# Design review: a minibinder against a Bacillaceae DUF2247 protein

The target was a DUF2247 family protein from Bacillaceae, possibly a single domain of it.

Target sequence: MKVSLDTFKENGVKYDWKTLYAGLKLDLIKRSDIVNFAVEFLTKHPGANNQNVVQLAWGDDDLDYENLLENILKESFSQDLNFDTEAWQLEKRKWRFAVLTNLKIKYQNNFEELLNRTC

The site was mostly helical, a stretch of hydrophobic side chains bordered by charged and polar ones. The starting binder was an 80-residue miniprotein that engaged it mainly through its first and third helices.

Starting binder: MSKRERSIELKRRILEAIDEMDPDDPLGQREFLQEMIEELADDEDDEFVEALKIAADLAKDEVEKRKRRLSSLLGGGDDN

Predicted structure:
């Protein structure tokens, strides 16, 4: 199951590189959303020449997305990468919210259509 | 009402209950989500049930971390 970052945008939930990494570790984030986030980051910060961000923005299928995000976190945030710690619970809570909200978006209007189907 | 229509109605009620959840109450969320997974057992291969299971696992993880923190505090300071 994958959840779009648009779920965060539409609900006013702030997200950053930590959120993307958490989404990858949980297997909930789309690769295309990581790539697009990197492209937007470079557009907004043209002087920021982080090689890991540049590689994510290229979006090759053979990239080690996890390692690239880990490098960004280590370089930019001095982040402890032990995902099982309390430091990651806020990001995990964001993804729990996103999973439940994605259900609402996907099914709320679809219930009316499903009940009215002619198939 | 058919089985499918009852399942859809239960799912609708679940979505309404999700709107009322306290995001800072992972224990309450876990308990509710697990009960709903059991009530939807016949839809076990459903994407809806998969999402509930993912959310319940995340809520369970947060509950376990809170229990560890509380146990540490109580073990070190049982007086008020």
């Amino acid at each position: 199951m994958k959840v779009s970052l648009d779920t965060f945008k539409e609900n006013g939930v702030k997200y950053d590189w930590k959120t993307l990494y958490a989404g990858l570790k949980l297997d909930l984030i789309k690769r295309s959303d990581i790539v697009n986030f990197a492209v937007e980051f470079l557009t907004k910060h043209p002087g920021a020449n982080n090689q890991n961000v540049v590689q994510l923005a290229w979006g090759d299928d053979d990239l080690d997305y996890e390692n690239l995000l880990e490098n960004i976190l280590k370089e930019s945030f001095s982040q402890d990468l032990n995902f099982d710690t309390e430091a990651w619970q806020l990001e995990k809570r964001k993804w729990r919210f996103a999973v439940l909200t994605n259900l609402k978006i996907k099914y709320q209007n679809n219930f009316e259509e499903l009940l009215n189907r002619t198939c | 009402m058919s089985k499918r229509e009852r399942s859809i109605e239960l799912k609708r009620r679940i979505l309404e209950a999700i709107d009322e959840m306290d995001p800072d109450d992972p224990l309450g969320q876990r308990e509710f989500l697990q009960e709903m997974i059991e009530e939807l057992a016949d839809d076990e291969d459903d994407e809806f049930v998969e999402a509930l299971k993912i959310a319940a696992d995340l809520a369970k993880d947060e509950v376990e971390k809170r229990k560890r923190r509380l146990s540490s505090l109580l073990g070190g300071g049982d007086d008020n």

Nothing was tested at the bench, so the structures and the changes in binding described here are all computed. Each trial was built on and compared with the reference, meaning the best design up to that point.

## 1. E50Y and D61H

Together, E50Y and D61H were predicted to weaken binding greatly, and neither was kept. In binder helix 3, Tyr50 rested against the target's Met1, which Glu50 had only grazed. However, His61 gave up the aspartate's salt bridge to target Lys92 and hydrogen bond to Gln89, the likelier source of the damage.

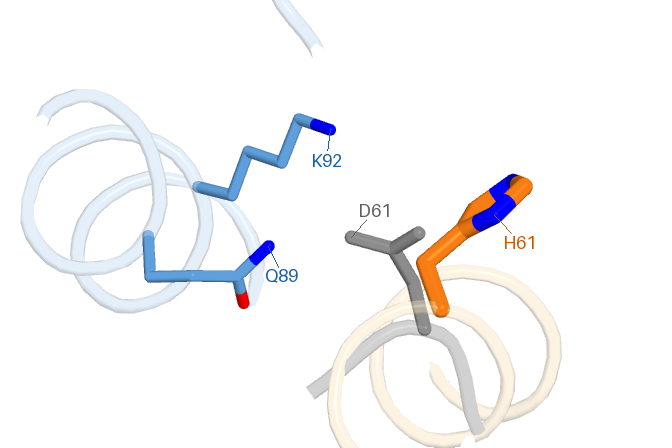
D61H beside target Gln89 and Lys92, with the old side chain gray, the new one orange and target residues blue. These views use one predicted model apiece and draw its polar contacts as dashes; the description keeps to bonds found in a majority of the models.

## 2. L15W and F48L

Predicted binding fell sharply with L15W and F48L, so the reference stood. In binder helix 1, Leu15 had nestled against target Leu103, Lys104 and Phe111. Tryptophan reached Gln108 and hydrogen-bonded to the Lys104 backbone but lost Leu103, suggesting that the ring was too bulky to sit where leucine had. Binder Leu48 retained the phenylalanine's partners, target Leu103 and Tyr107.

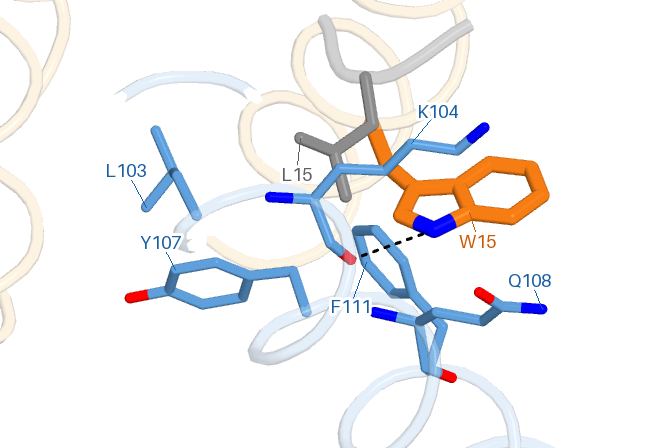
L15W among target Leu103, Lys104, Tyr107, Gln108 and Phe111.

## 3. R12F and M21F

R12F with M21F left predicted binding about the same and was not adopted. Binder Phe12 leaned on target Phe111 as arginine had, while Phe21, in a loop, made fuller contact with target Leu100. Binder Pro23 lost its backbone hydrogen bond to target Arg96, perhaps offsetting that gain.

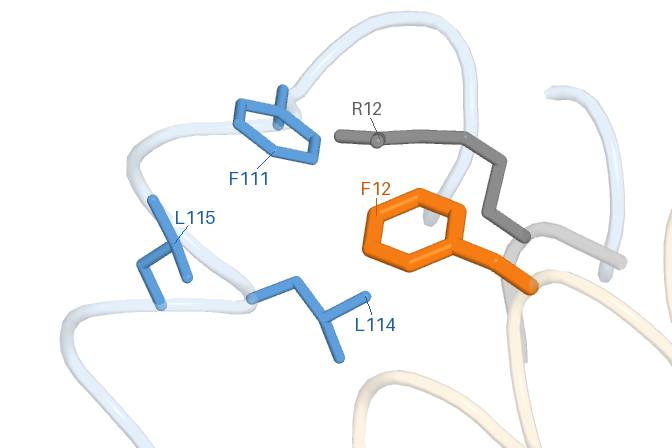
R12F near target Phe111, Leu114 and Leu115.

## 4. L33F and L52E

The swaps L33F and L52E were predicted to weaken binding severely and were dropped. Both binder leucines, in helices 2 and 3, had only brushed target Leu100, with the second also near Leu103. The variant could not be placed reliably, so contacts did not explain the loss. Added bulk or charge may have disturbed the binder's own core.

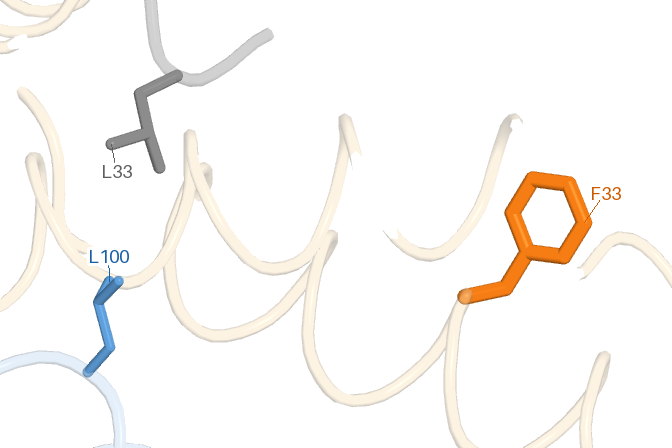
L33F near target Leu100, with the variant laid onto the reference's pose.

## 5. F48M and K65R

Modelled binding was weaker with F48M and K65R, and the reference stayed. Binder Met48 still touched target Leu103 and Tyr107. Farther along helix 3, Arg65 exchanged packing against target Asp84 for a hydrogen bond to its backbone. The contacts showed no clear cause, though flexible methionine may fill its space less well than an aromatic ring.

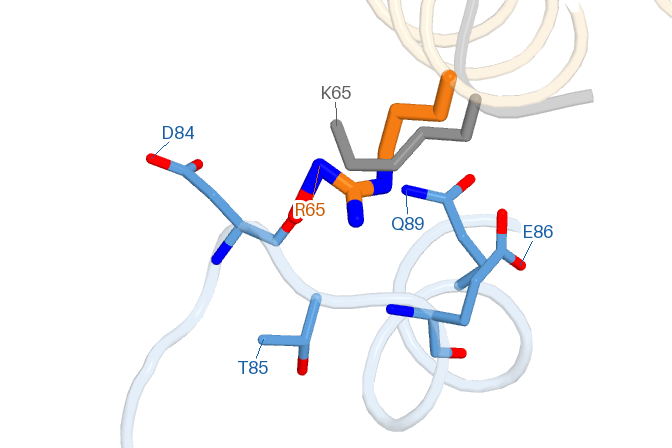
K65R beside target Asp84, Thr85, Glu86 and Gln89.

## 6. E5D and L15Y

E5D and L15Y brought a large predicted loss of binding and were discarded. Binder position 5 had no lasting target contact before or after. Tyr15, like tryptophan earlier, traded target Leu103 for Gln108, again suggesting that a compact aliphatic side chain suited this spot better than a large ring.

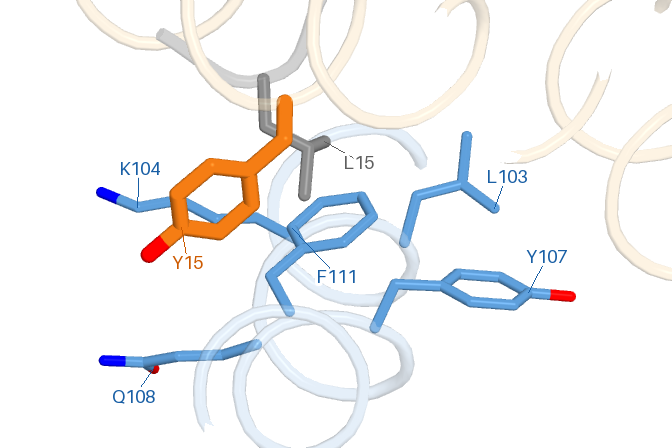
L15Y among target Leu103, Lys104, Tyr107, Gln108 and Phe111.

## 7. K65E and R69K

K65E and R69K made little difference to predicted binding, leaving the reference in place. Binder Lys69 preserved the salt bridge to target Glu86. Binder Glu65 removed a positive charge near target Lys92 and hydrogen-bonded to the Glu86 backbone, but it also brought two acids together. These effects may have cancelled.

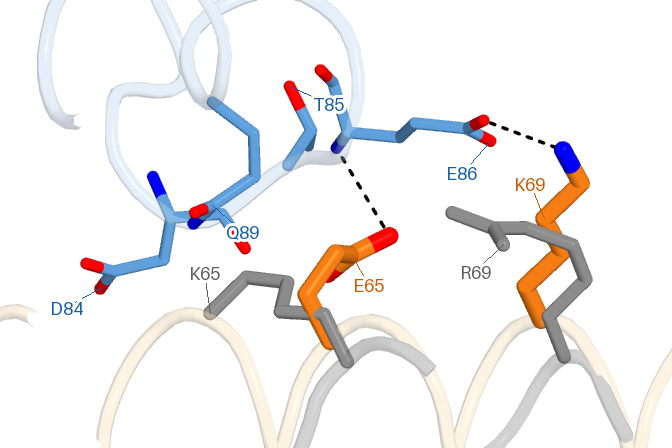
K65E and R69K beside target Asp84, Thr85, Glu86 and Gln89.

## 8. I54N and L58Y

With I54N and L58Y, binding was predicted to weaken drastically, and both were rejected. In binder helix 3, Ile54 had covered target Met1, Leu28 and Val99, while binder Leu58 had lain against target Leu26 and Arg96. No dependable complex emerged. A polar amide and a larger ring plausibly fitted this mostly hydrophobic patch poorly.

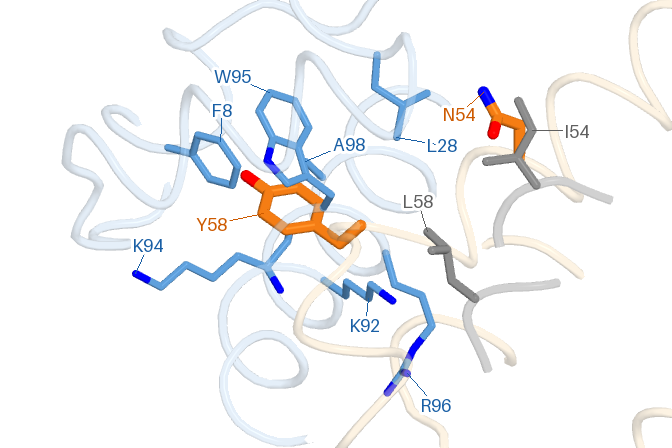
L58Y and I54N laid onto the reference's pose, with target Phe8, Leu28, Lys92, Lys94, Trp95, Arg96 and Ala98.

## 9. R12L and E62L

R12L plus E62L was predicted to weaken binding greatly and went no further. The variant's position on the target was uncertain. Binder Arg12 had touched target Phe111, and binder Glu62 had formed salt bridges with target Arg93 and Arg96. Leucine cannot pair with those charges, making E62L the stronger suspect.

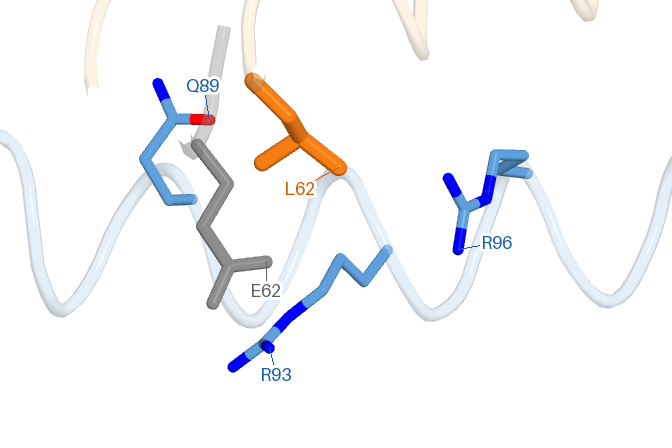
E62L near target Gln89, Arg93 and Arg96.

## 10. L15K and D24W

Computed binding dropped steeply with L15K and D24W, so neither was retained. No trustworthy arrangement of the complex was found. Judging from the reference, binder Lys15 would put charge beside target Leu103 and Lys104, while Trp24 would remove the binder loop's salt bridge to target Arg93. Either could have been costly.

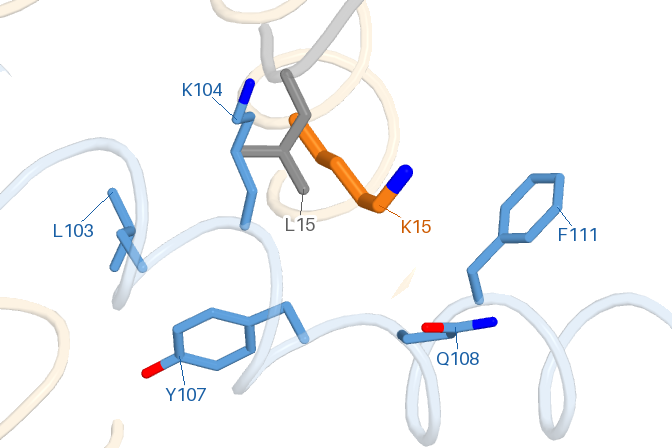
L15K among target Leu103, Lys104, Tyr107, Gln108 and Phe111.

## 11. D46E and K65F

D46E and K65F were predicted to strengthen binding, and both entered the new reference. Binder Phe65 spread across target Asp84, Thr85, Glu86 and Gln89, without lysine's like charge near Lys92. A broad, neutral ring probably suited that surface. Binder Glu46 made no stable target contact, but neighbouring Asp45 gained packing and a hydrogen bond with target Tyr107, so neither swap could take sole credit.

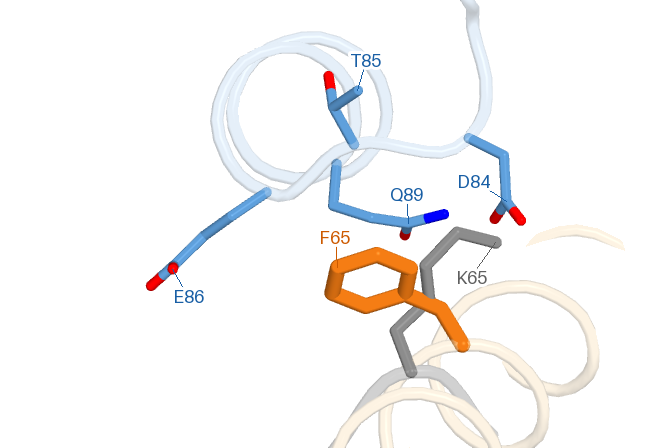
K65F beside target Asp84, Thr85, Glu86 and Gln89.

## 12. Q29F and F65I

Against the updated reference, Q29F and F65I were predicted to weaken binding and were set aside. In binder helix 2, Phe29 replaced a hydrogen bond to target Arg96 with packing against Arg96 and Leu100. Binder Ile65 reached only target Gln89, and polar links elsewhere lapsed, including binder Arg68's salt bridge to target Asp84. Losing the ring's coverage may have contributed.

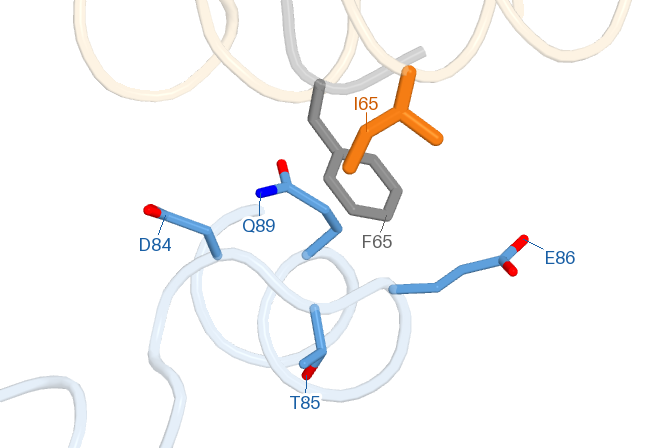
F65I beside target Asp84, Thr85, Glu86 and Gln89.

## 13. E62Y and R69H

The pairing of E62Y and R69H lowered predicted binding, so the reference held. Binder Tyr62 hydrogen-bonded to target Arg93 but could not reproduce glutamate's salt bridges to Arg93 and Arg96. Binder His69 lost the bridge to target Glu86. Reduced charge pairing was the likely cost.

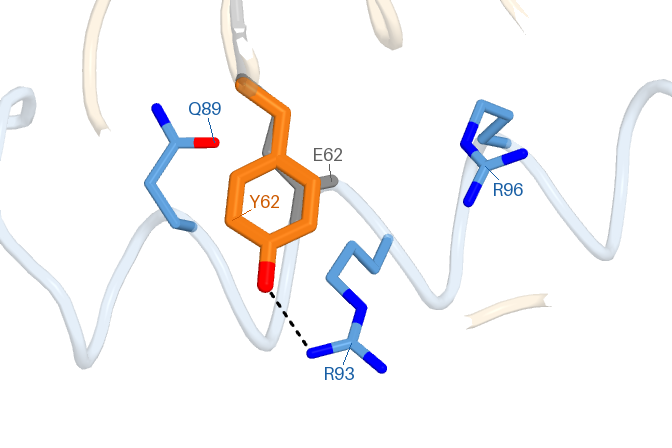
E62Y near target Gln89, Arg93 and Arg96.

## 14. E47G and L58R

E47G and L58R were predicted to weaken binding severely and were not carried forward. The modelled complex was too uncertain to read. Glycine would remove binder Glu47's salt bridge to target Lys106 and might loosen helix 3. Binder Arg58 would bring positive charge beside target Arg96, where leucine had offered a nonpolar surface.

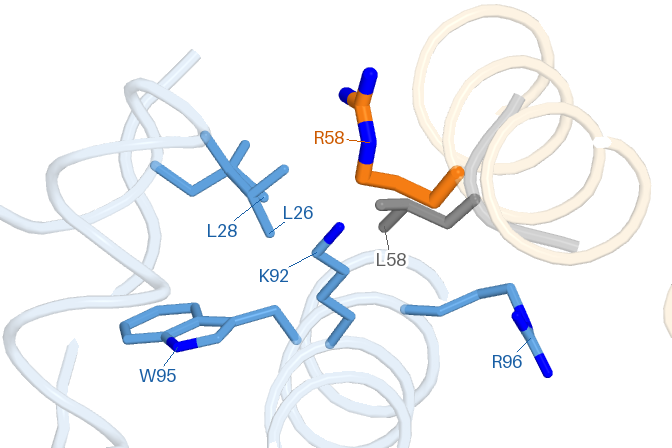
L58R among target Leu26, Leu28, Lys92, Trp95 and Arg96.

## 15. E46P and E50D

Predicted binding hardly moved with E46P and E50D, and the reference was unchanged. Binder position 46 remained without a steady partner, and Asp50 lost only a glancing touch on target Met1. Neither glutamate appeared to have contributed much.

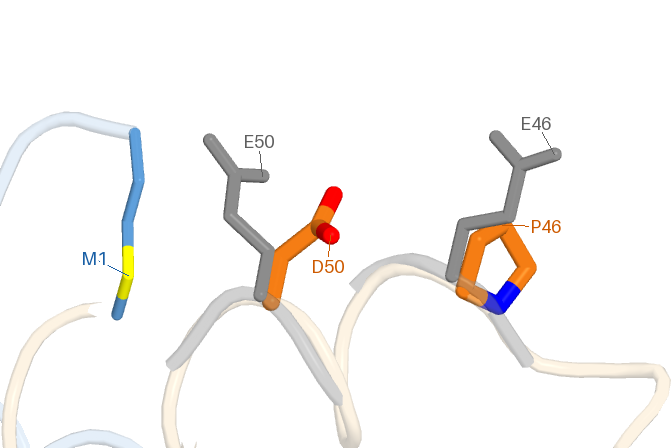
E50D and E46P with target Met1.

## 16. Q29I and E50Y

Combining Q29I and E50Y was predicted to strengthen binding, and this design became the reference. Binder Ile29 gave up the hydrogen bond to target Arg96 and merely skimmed it, while binder Tyr50 settled against target Met1. Aromatic rings pair well with methionine, a plausible benefit, although neither swap was tested alone. E50Y had also appeared in trial 1, which cast further suspicion on D61H there.

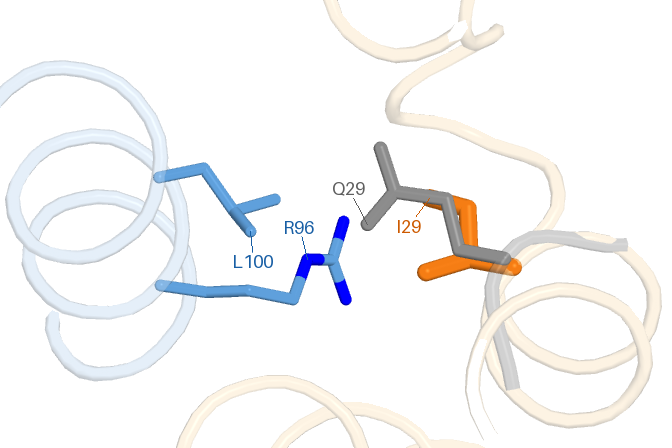
Q29I near target Arg96 and Leu100.

## 17. P23N and E62Y

P23N with E62Y gave much weaker predicted binding and was rejected. The binder loop lost Pro23's backbone hydrogen bonds to target Arg93 and Arg96. Binder Tyr62 kept contact with target Gln89 but lacked the salt bridges to those same arginines. Withdrawing both kinds of support may explain the size of the loss.

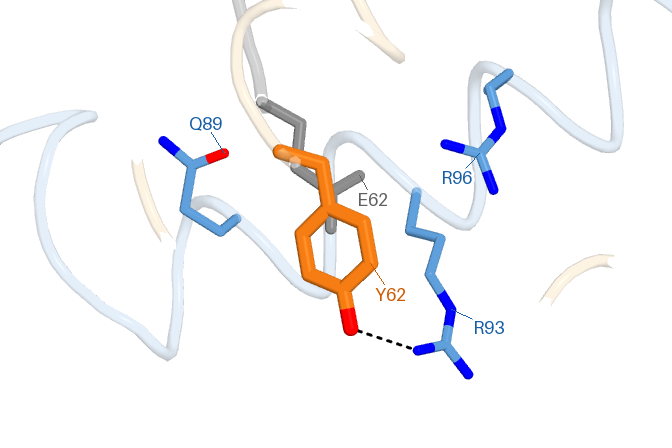
E62Y near target Gln89, Arg93 and Arg96.

## The final design and what the target wants

The best design came from trial 16 and carried Q29I, D46E, E50Y and K65F. It was predicted to bind far more strongly than the start, with a confidently modelled interface.

Final binder: MSKRERSIELKRRILEAIDEMDPDDPLGIREFLQEMIEELADDEDEEFVYALKIAADLAKDEVEFRKRRLSSLLGGGDDN

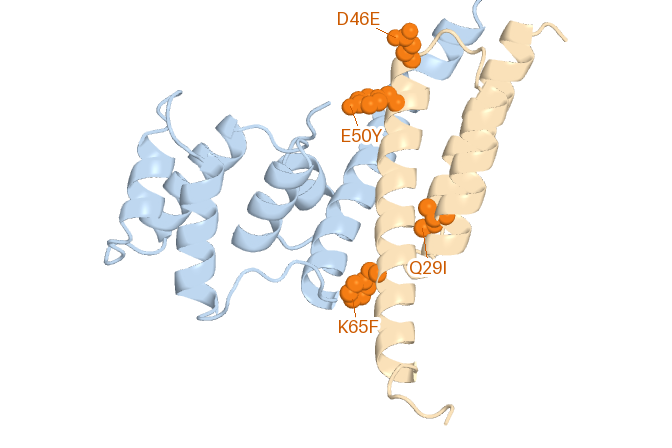
The final complex, with the target pale blue, the binder pale orange and side chains changed from the start as orange spheres.

The predictions favored a closely fitted hydrophobic face. Binder Leu15 and Phe48 met target Leu103 and Tyr107, while binder Ile54 and Leu58 covered the patch around target Leu26, Leu28 and Val99. Beside that face, they favored acids at binder positions 24, 61 and 62 opposite target Lys92, Arg93 and Arg96, supported by the backbone of binder Pro23. Gains accompanied aromatic rings at the edges, with binder Phe65 over target Asp84 to Glu86 and binder Tyr50 against target Met1.

The predictions argued against large rings or charge at binder position 15, polar or bulkier replacements at 54 and 58, loss of the acids facing the basic cluster, and disturbing Leu33 and Leu52 together. Because every trial paired two swaps, these preferences remain inferences, best supported at positions 15 and 62, where different replacements repeatedly accompanied weaker predicted binding.